Side-chain edits to a helical minibinder for an MxaD family protein

The site on this MxaD family protein, from a Methylocystaceae bacterium, posed a problem of mixed chemistry. Its strands presented lysine and arginine beside small polar, aliphatic and aromatic side chains, while the surrounding loops added prolines and acidic groups. A binder had to cover the nonpolar patches without leaving the charged and polar groups between them unpaired.

Target sequence: MMCAKFFKKLVVAVMLLTPPCAAFAAHGASPLKVVEEIRVDAPIEKVWAVVDDFAHPVSTYSVERIETSGNNVPDQAERRLFLKDGVTITEVLTKRDGERFMIGVHRKTDNIQLLPAVNYTSLITLRPVDQGHSVIEWKARFYRGYPNNNPPPELNDDVAVAAVKKLIIGELAALKNYIEKLAGR

Starting binder, 64 residues: MTKEEIEFLEKIYFEMHKKLNKMYDQLDEMPESNPKYKKAKKILEELDEINYNLYKKLEEAKNE

This is the structural model for those sequences.
Amino acid sequence: MMCAKFFKKLVVAVMLLTPPCAAFAAHGASPLKVVEEIRVDAPIEKVWAVVDDFAHPVSTYSVERIETSGNNVPDQAERRLFLKDGVTITEVLTKRDGERFMIGVHRKTDNIQLLPAVNYTSLITLRPVDQGHSVIEWKARFYRGYPNNNPPPELNDDVAVAAVKKLIIGELAALKNYIEKLAGR
Amino acid sequence: MTKEEIEFLEKIYFEMHKKLNKMYDQLDEMPESNPKYKKAKKILEELDEINYNLYKKLEEAKNE
């Protein structure tokens, strides 16, 4: 639970640093959020071991090879996924909290043909159901793939939300399948 | 912009991006029924827009 004193300090600091109200009215794309989850028939420790392994992600992309650096250290660890079609995805580890079972990842490469969204950041959180069952929650924050007002239909907010939702549902299903096979399920 | 200026500003952008995401996560713990929720969300979104505009300028500069 966030402390009321801390939140008050956050709100006051943000208000003091923000520009006048007229500046608030002048912006393009709005930040978007998608949250999905899946139940996994495995103990939370086994789920964490898979998700925490930044160098060996379970992915729905057609990954040919992976280059990594930074030894699982937040803000230092990067991974570059080389896809079979010559496209690359570069991601940085932004949060690794083994006590709260949280992994944060930011995608540094924007490719609207691959995903019609930009500035894509994800936070994976695990929760136990019981000793043999867990939930993986995947939250993503992003913008539509067209930064200014009046996006074309193929790059509007609805397209971005649908594409990210499809990606996350697929990624969660892949994680579930992989983890449950490891656990003999 | 020079390569050094781009690299410096990319670090600033990324540090701000991480702080904004942390603030959004804190906001997510706040009930939406809290009367300050909408105002806090709006302020964070305006700060996020400023940082996103920096991101766009950096992408333009790298492509020259």
């Amino acid at each position: 639970m966030m402390c009321a004193k801390f939140f008050k300090k956050l709100v006051v600091a943000v208000m003091l640093l923000t520009p006048p109200c007229a500046a608030f009215a002048a912006h393009g794309a709005s930040p978007l959020k998608v949250v999905e989850e899946i139940r996994v028939d495995a103990p939370i420790e086994k789920v964490w071991a898979v998700v925490d392994d930044f160098a060996h992600p379970v992915s729905t992309y057609s990954v040919e090879r992976i280059e990594t650096s930074g030894n699982n250290v937040p803000d230092q660890a990067e991974r570059r996924l080389f896809l079979k079609d010559g496209v690359t995805i570069t991601e940085v580890l932004t949060k690794r909290d083994g006590e709260r079972f949280m992994i944060g990842v930011h995608r540094k490469t924007d490719n609207i043909q691959l995903l019609p969204a930009v500035n894509y950041t994800s936070l994976i959180t695990l929760r136990p159901v019981d000793q043999g069952h867990s939930v993986i929650e995947w939250k993503a924050r992003f913008y539509r793939g067209y930064p200014n007002n009046n996006p074309p239909p193929e790059l509007n907010d609805d397209v971005a939300v649908a594409a990210v939702k499809k990606l996350i549902i697929g990624e969660l299903a892949a994680l579930k399948n992989y983890i449950e096979k490891l656990a003999g399920r | 912009m020079t390569k050094e200026e781009i690299e410096f500003l990319e670090k600033i952008y990324f540090e701000m991006h991480k702080k904004l995401n942390k603030m959004y996560d804190q906001l997510d713990e706040m009930p939406e029924s809290n009367p300050k929720y909408k105002k806090a969300k709006k302020i964070l979104e305006e700060l996020d827009e400023i940082n996103y505009n920096l991101y766009k300028k950096l992408e333009e500069a790298k492509n020259e």

All structures were computed, and whether an edit strengthened, weakened or maintained binding was likewise calculated, never measured.

The binder met the target with two helices. On the first, its Phe14 lay against the target's Val92, Thr94 and His106, and its Asp28 formed salt bridges with the target's Lys33, Lys139 and Arg141. On the second, its Tyr52 rested on the target's Val118, Tyr143 and Pro147. Each candidate was made from, and compared with, the working design, meaning the best so far. Edited positions always belong to the binder.

The first candidate, Ile50Met with Tyr55Val, was predicted to impair binding. Both edits lay in the second helix, where Ile50 had made no consistent contact and Tyr55 had hydrogen-bonded to the target's Asp110. Valine is short, lacks a hydroxyl and is a poor helix former, so it was a plausible culprit. However, the variant could not be placed reliably on the target, and the two effects could not be separated.

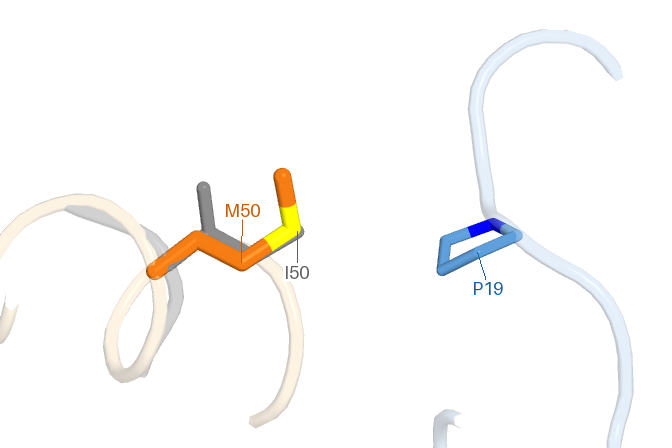
Ile50Met is overlaid on the earlier pose near the target's Pro19, with the old side chain gray, the new one orange and target residues blue. Each close-up shows one of several predicted models, with close polar atoms joined by dashes; the text follows the consensus of the predictions, so the two can differ.

His17Arg, in the first helix, was expected to give a stronger binder. The histidine had hydrogen-bonded to the target's His106 and Thr121, whereas the arginine only grazed the target's Asn119. The binder shifted, its Asp48 gaining a backbone hydrogen bond with the target's Tyr143 and its Phe14 leaving the target's Val92. These contacts did not readily explain the gain. Arg17 entered the working design.

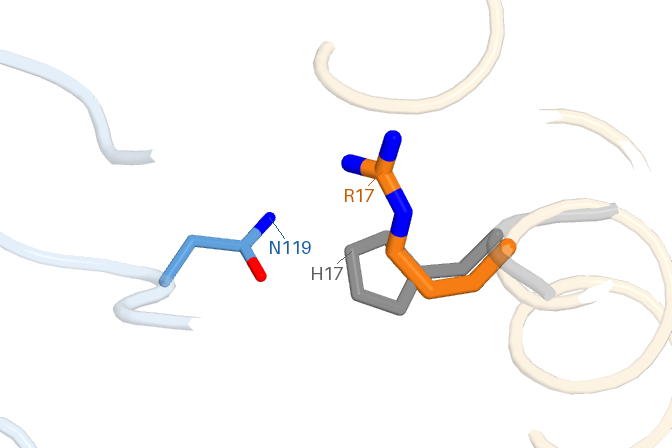
His17Arg is shown with the target's Asn119, the old binder overlaid on the new pose.

Combining Ile50Val and Asn53Lys in the second helix made binding less likely, by the model. Ile50, which now touched the target's Leu17, lost that contact when shortened to valine. Lys53 merely brushed the target's Ala25, where the asparagine had found no regular partner. The binder moved and brought its Tyr52 onto the target's Ala29 and Pro147, apparently without making up the loss.

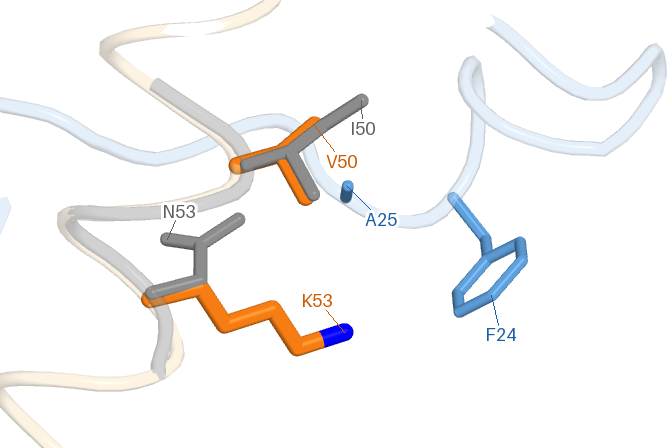
Ile50Val and Asn53Lys appear beside the target's Phe24 and Ala25.

Phe14Glu with Glu32Phe was predicted to impair binding severely. Phe14 had packed against the target's His106, while Glu32, in the binder's loop, had no lasting contact. No trustworthy arrangement emerged for the variant. Putting a carboxylate where a ring had covered the target's strands seemed the likelier cause, since burying a charge is costly, although the loop edit could have contributed.

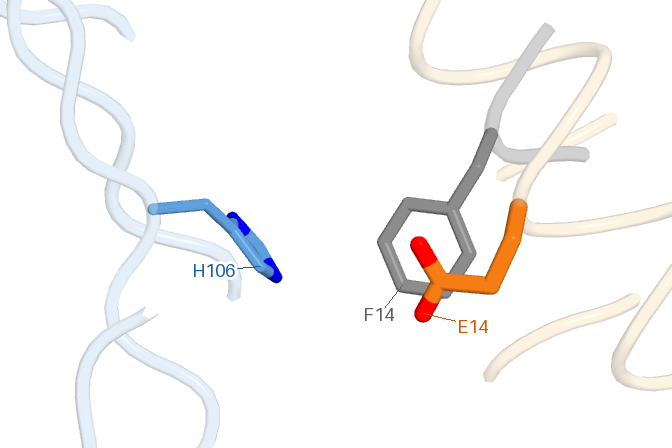
Phe14Glu is drawn with the target's His106.

A weaker binder was expected from Asp28Glu with Lys56Leu. Glu28, in the first helix, kept the salt bridges to the target's Lys33, Lys139 and Arg141, and Leu56, in the second, rested on the target's Pro147 as the lysine had. The pose changed, but the preserved contacts left the decline unexplained.

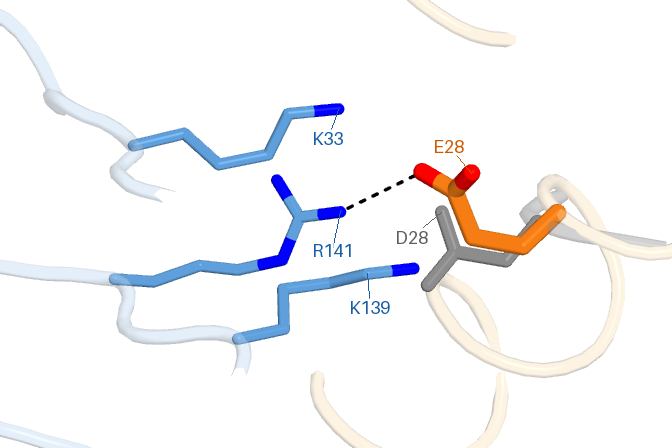
Asp28Glu is shown among the target's Lys33, Lys139 and Arg141.

Asp48Asn was predicted to leave binding about the same. The amide in the second helix still hydrogen-bonded to the target's Tyr143, though the backbone bond to that residue and the packing on the target's Pro31 disappeared. As the binder moved, its Arg17 reached the backbone of the target's Asn119 and Arg141. The negative charge at position 48 thus appeared dispensable, but the working design kept aspartate.

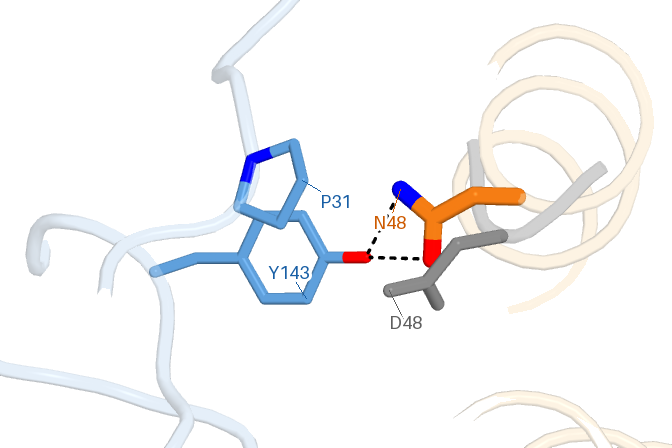
Asp48Asn is pictured with the target's Pro31 and Tyr143.

With Tyr13Lys and Arg17Lys, both in the first helix, the candidate was less likely to bind, by the model. Tyr13 had hydrogen-bonded to the target's Asn119, but Lys13 found no stable partner. Lys17 lay against the target's Thr121 in a shifted pose. The lost hydrogen bond may have mattered, as may the exchange of arginine's broad guanidinium group for an amine.

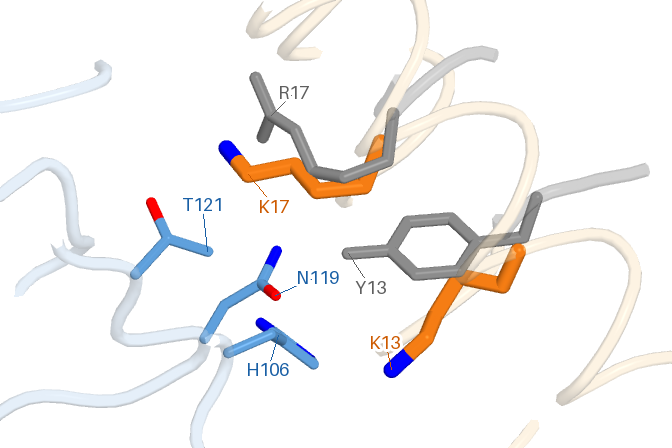
Arg17Lys and Tyr13Lys are shown near the target's His106, Asn119 and Thr121.

Lys18Pro with Tyr24Leu was predicted to weaken binding. Lys18 had formed a salt bridge with the target's Asp75, and Tyr24 had lain against the target's Arg141. The variant's position was too uncertain to assign new contacts. Proline removes the charge and interrupts a helix's backbone hydrogen bonding, so damage to the first helix could have masked whatever leucine did.

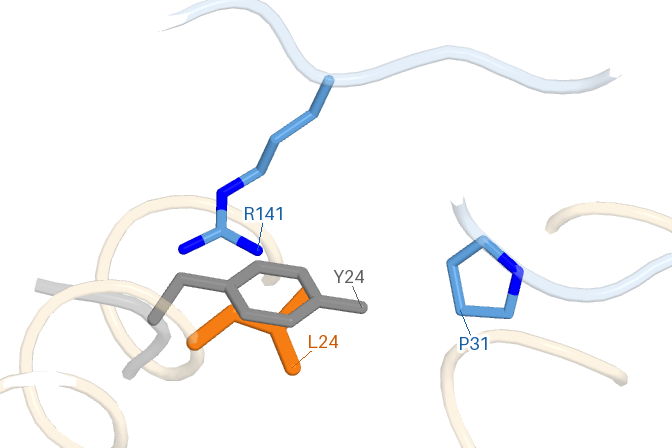
Tyr24Leu is drawn beside the target's Pro31 and Arg141.

Tyr24Phe alone made little difference to predicted binding. The ring stayed on the target's Arg141, and the residue added a backbone hydrogen bond to it. Elsewhere the binder's Asp25 gained a salt bridge to that arginine, while several second-helix contacts lapsed. The hydroxyl seemed unnecessary, but the edit was not adopted at this point.

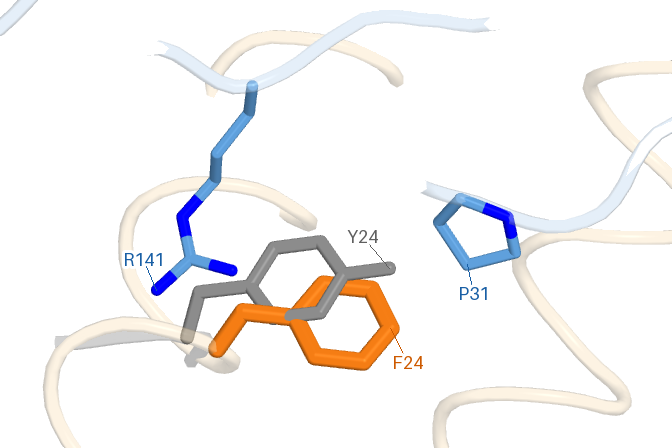
Tyr24Phe appears with the target's Pro31 and Arg141.

The pair Tyr13Gln and Phe14Ile was expected to make a much stronger binder. Gln13 only skimmed the target's Asn119, to which the tyrosine had hydrogen-bonded. Ile14 kept the packing on the target's His106 and extended it to Lys108. The binder repositioned, letting its Arg17 lie against the target's His106 and hydrogen-bond to the backbone of the target's Asn119 and Arg141, at the cost of some second-helix contacts. Replacing two bulky rings may have let the first helix sit better on the strands, though neither edit could be credited alone. Both joined the working design.

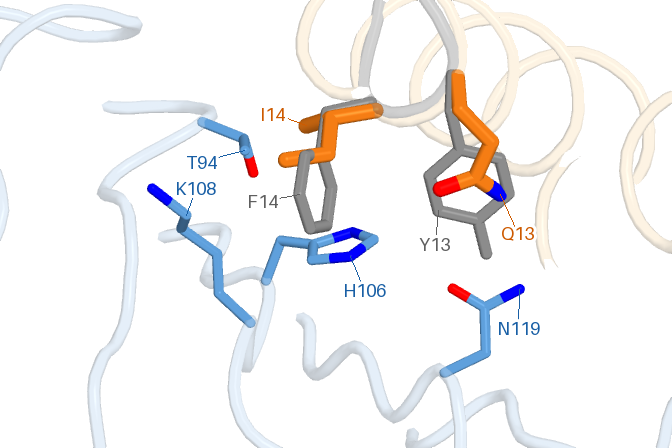
Phe14Ile and Tyr13Gln are shown with the target's Thr94, His106, Lys108 and Asn119.

Tyr24Phe, now accompanied by Asn51His, was predicted to improve binding. Phe24 covered the target's Pro31 as well as Arg141. In the second helix, Asn51 had lacked a regular partner, whereas His51 both packed against and hydrogen-bonded to the target's Tyr143, a pairing that suits a polar ring. The binder's Arg17 also reached that tyrosine. The earlier neutral result for Tyr24Phe pointed toward the histidine, although the background had since changed. Both edits were carried forward.

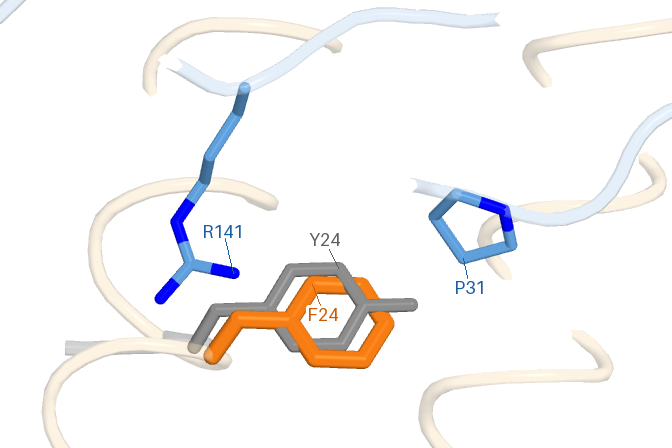
Tyr24Phe is pictured against the target's Pro31 and Arg141.

Ile14Thr made the design far less likely to bind, by the model. Threonine retained none of isoleucine's packing on the target's His106 and Lys108. The binder also lost the salt bridge from its Glu10 to that lysine and the hydrogen bonds from its Arg17 to the target's Asn119. Since both side chains are beta-branched, this single edit suggested that nonpolar bulk at position 14 held this stretch of helix in place.

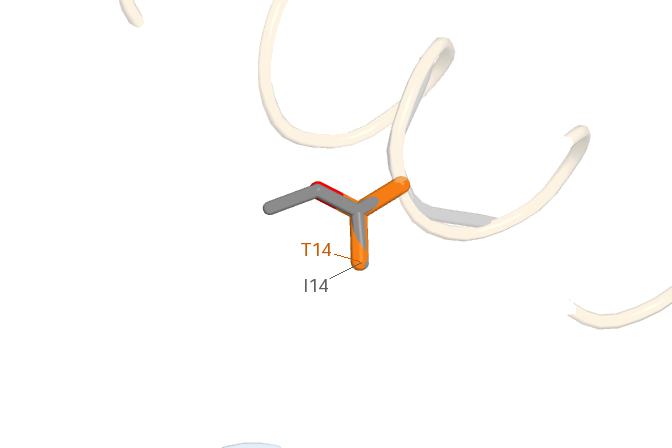
Ile14Thr is shown with no target residue near enough to be drawn.

Lys22Glu in the first helix and Asn53Lys in the second left predicted binding essentially unchanged. Neither original residue had engaged the target consistently, and Glu22 and Lys53 came only fleetingly near the target's Lys95 and Thr18, respectively. The binder's Lys56 gained a hydrogen bond to the target's Asn148 as the pose shifted. Both edited positions appeared peripheral, and neither edit was kept.

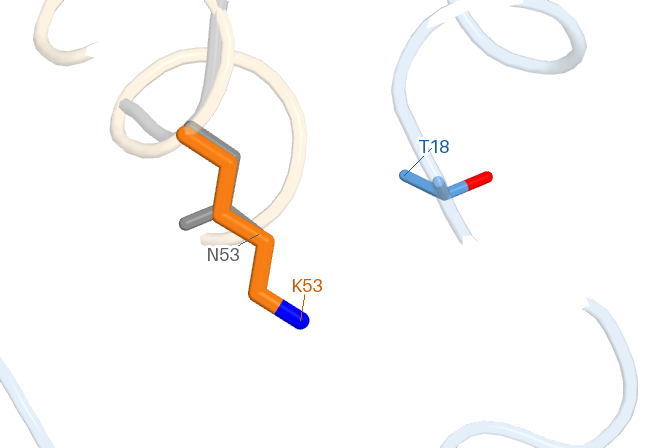
Asn53Lys is drawn near the target's Thr18.

A stronger binder was expected from Tyr55Phe with Lys56Arg, in the second helix. Phe55 gave up the tyrosine's contact with the target's Asp110, stayed on Val118 and Asn119, and added Tyr143. Lys56 had only glanced off the target's loops, but Arg56 lay on the target's Pro147 and hydrogen-bonded to Asn148. Closer engagement here apparently outweighed the loss of the binder's Glu10 salt bridge and of its Arg17 hydrogen bonds to the target's Asn119. The pair went into the working design, their separate contributions unknown.

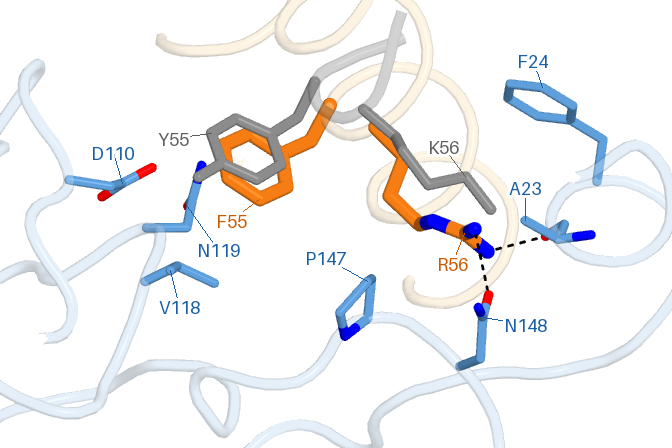
Tyr55Phe and Lys56Arg appear with the target's Asp110, Val118, Asn119, Pro147 and Asn148.

Glu49Lys with Arg56Ile was predicted to impair binding sharply, and no dependable pose was found. Glu49, also in the second helix, had rested against the target's His27, and Arg56 had engaged the target's Pro147 and Asn148. An isoleucine side chain cannot hydrogen-bond, and the lysine reversed a charge at the interface, so either could have been responsible.

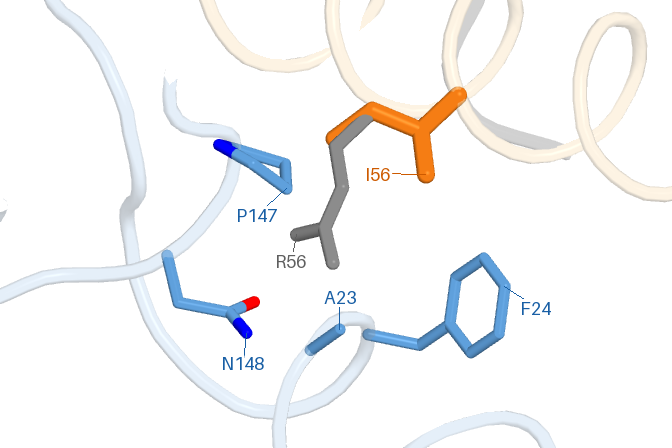
Arg56Ile is overlaid on the earlier pose near the target's Pro147 and Asn148.

Phe24Thr with Arg56Ala lowered the likelihood of binding, by the model. Thr24 still touched the target's Arg141 but no longer Pro31, and Ala56 kept none of the arginine's contacts. The binder's Asp48 also let go of the target's Tyr143, and its Arg17 of the target's Thr121. Shortening a side chain on each helix probably left too little surface in contact.

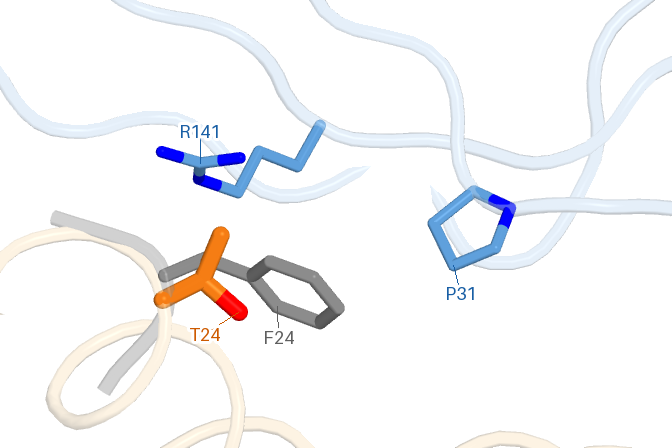
Phe24Thr is shown beside the target's Pro31 and Arg141.

Arg17Glu was expected to produce a far weaker binder. The arginine had packed on the target's His106 and Thr121 and hydrogen-bonded to Tyr143, while the glutamate scarcely reached the target's Asn119. The binder shifted and formed new polar contacts, but its Gln13 and Ile14 lost their partners. A shorter side chain that accepts rather than donates hydrogen bonds seemed unable to fill arginine's role, despite the target's nearby positive charges.

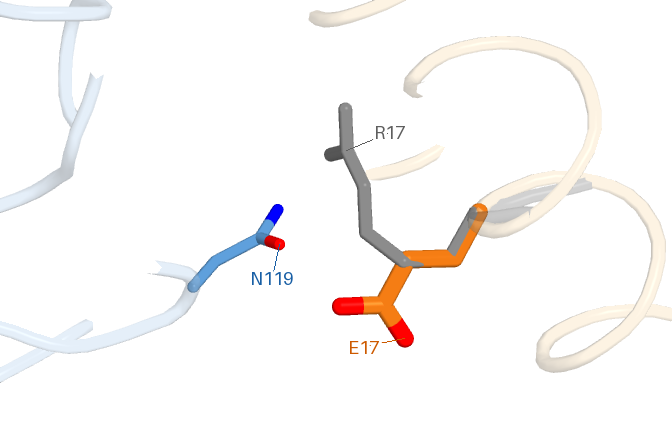
Arg17Glu is drawn with the target's Asn119.

The best design overall carried Tyr13Gln, Phe14Ile, His17Arg, Tyr24Phe, Asn51His, Tyr55Phe and Lys56Arg. It was predicted to bind much more strongly than the starting binder, and its interface was modelled with confidence.

Final binder: MTKEEIEFLEKIQIEMRKKLNKMFDQLDEMPESNPKYKKAKKILEELDEIHYNLFRKLEEAKNE

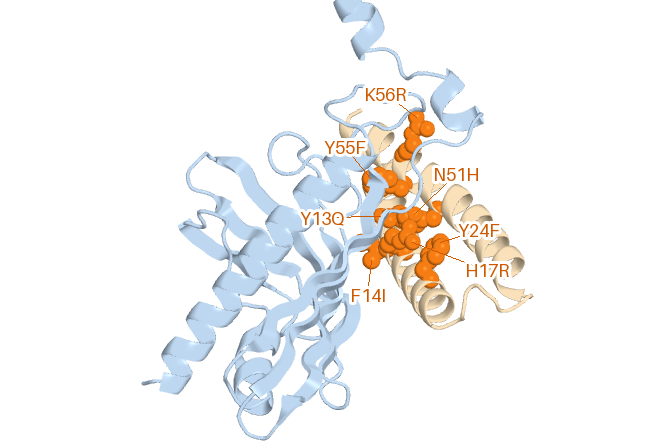
The whole final complex is shown with the target pale blue, the binder pale orange and the side chains that differ from the start as orange spheres.

On the binder's first helix, the predictions favored a substantial nonpolar side chain at position 14, best isoleucine with Gln13 beside it, over the target's Val92, His106 and Lys108. They favored arginine at 17, spanning the target's His106, Thr121 and Tyr143, and an aromatic ring at 24 against the target's Pro31 and Arg141. Charges were matched by the binder's Lys18 at the target's Asp75, and by its Asp25 and Asp28 at the target's cluster of Lys33, Lys139 and Arg141, though none of these pairings was tested alone.

On the second helix, the predictions favored surrounding the target's Tyr143 with a hydrogen-bonding residue at 48 and the rings of His51, Tyr52 and Phe55, with the binder's Arg56 reaching the target's Pro147 and Asn148. The clearest things to avoid were a small polar residue at 14 and an acid at 17. On evidence from paired edits only, the predictions also disfavored glutamate at 14, proline within the first helix, valine at 55, and leucine, isoleucine or alanine at 56.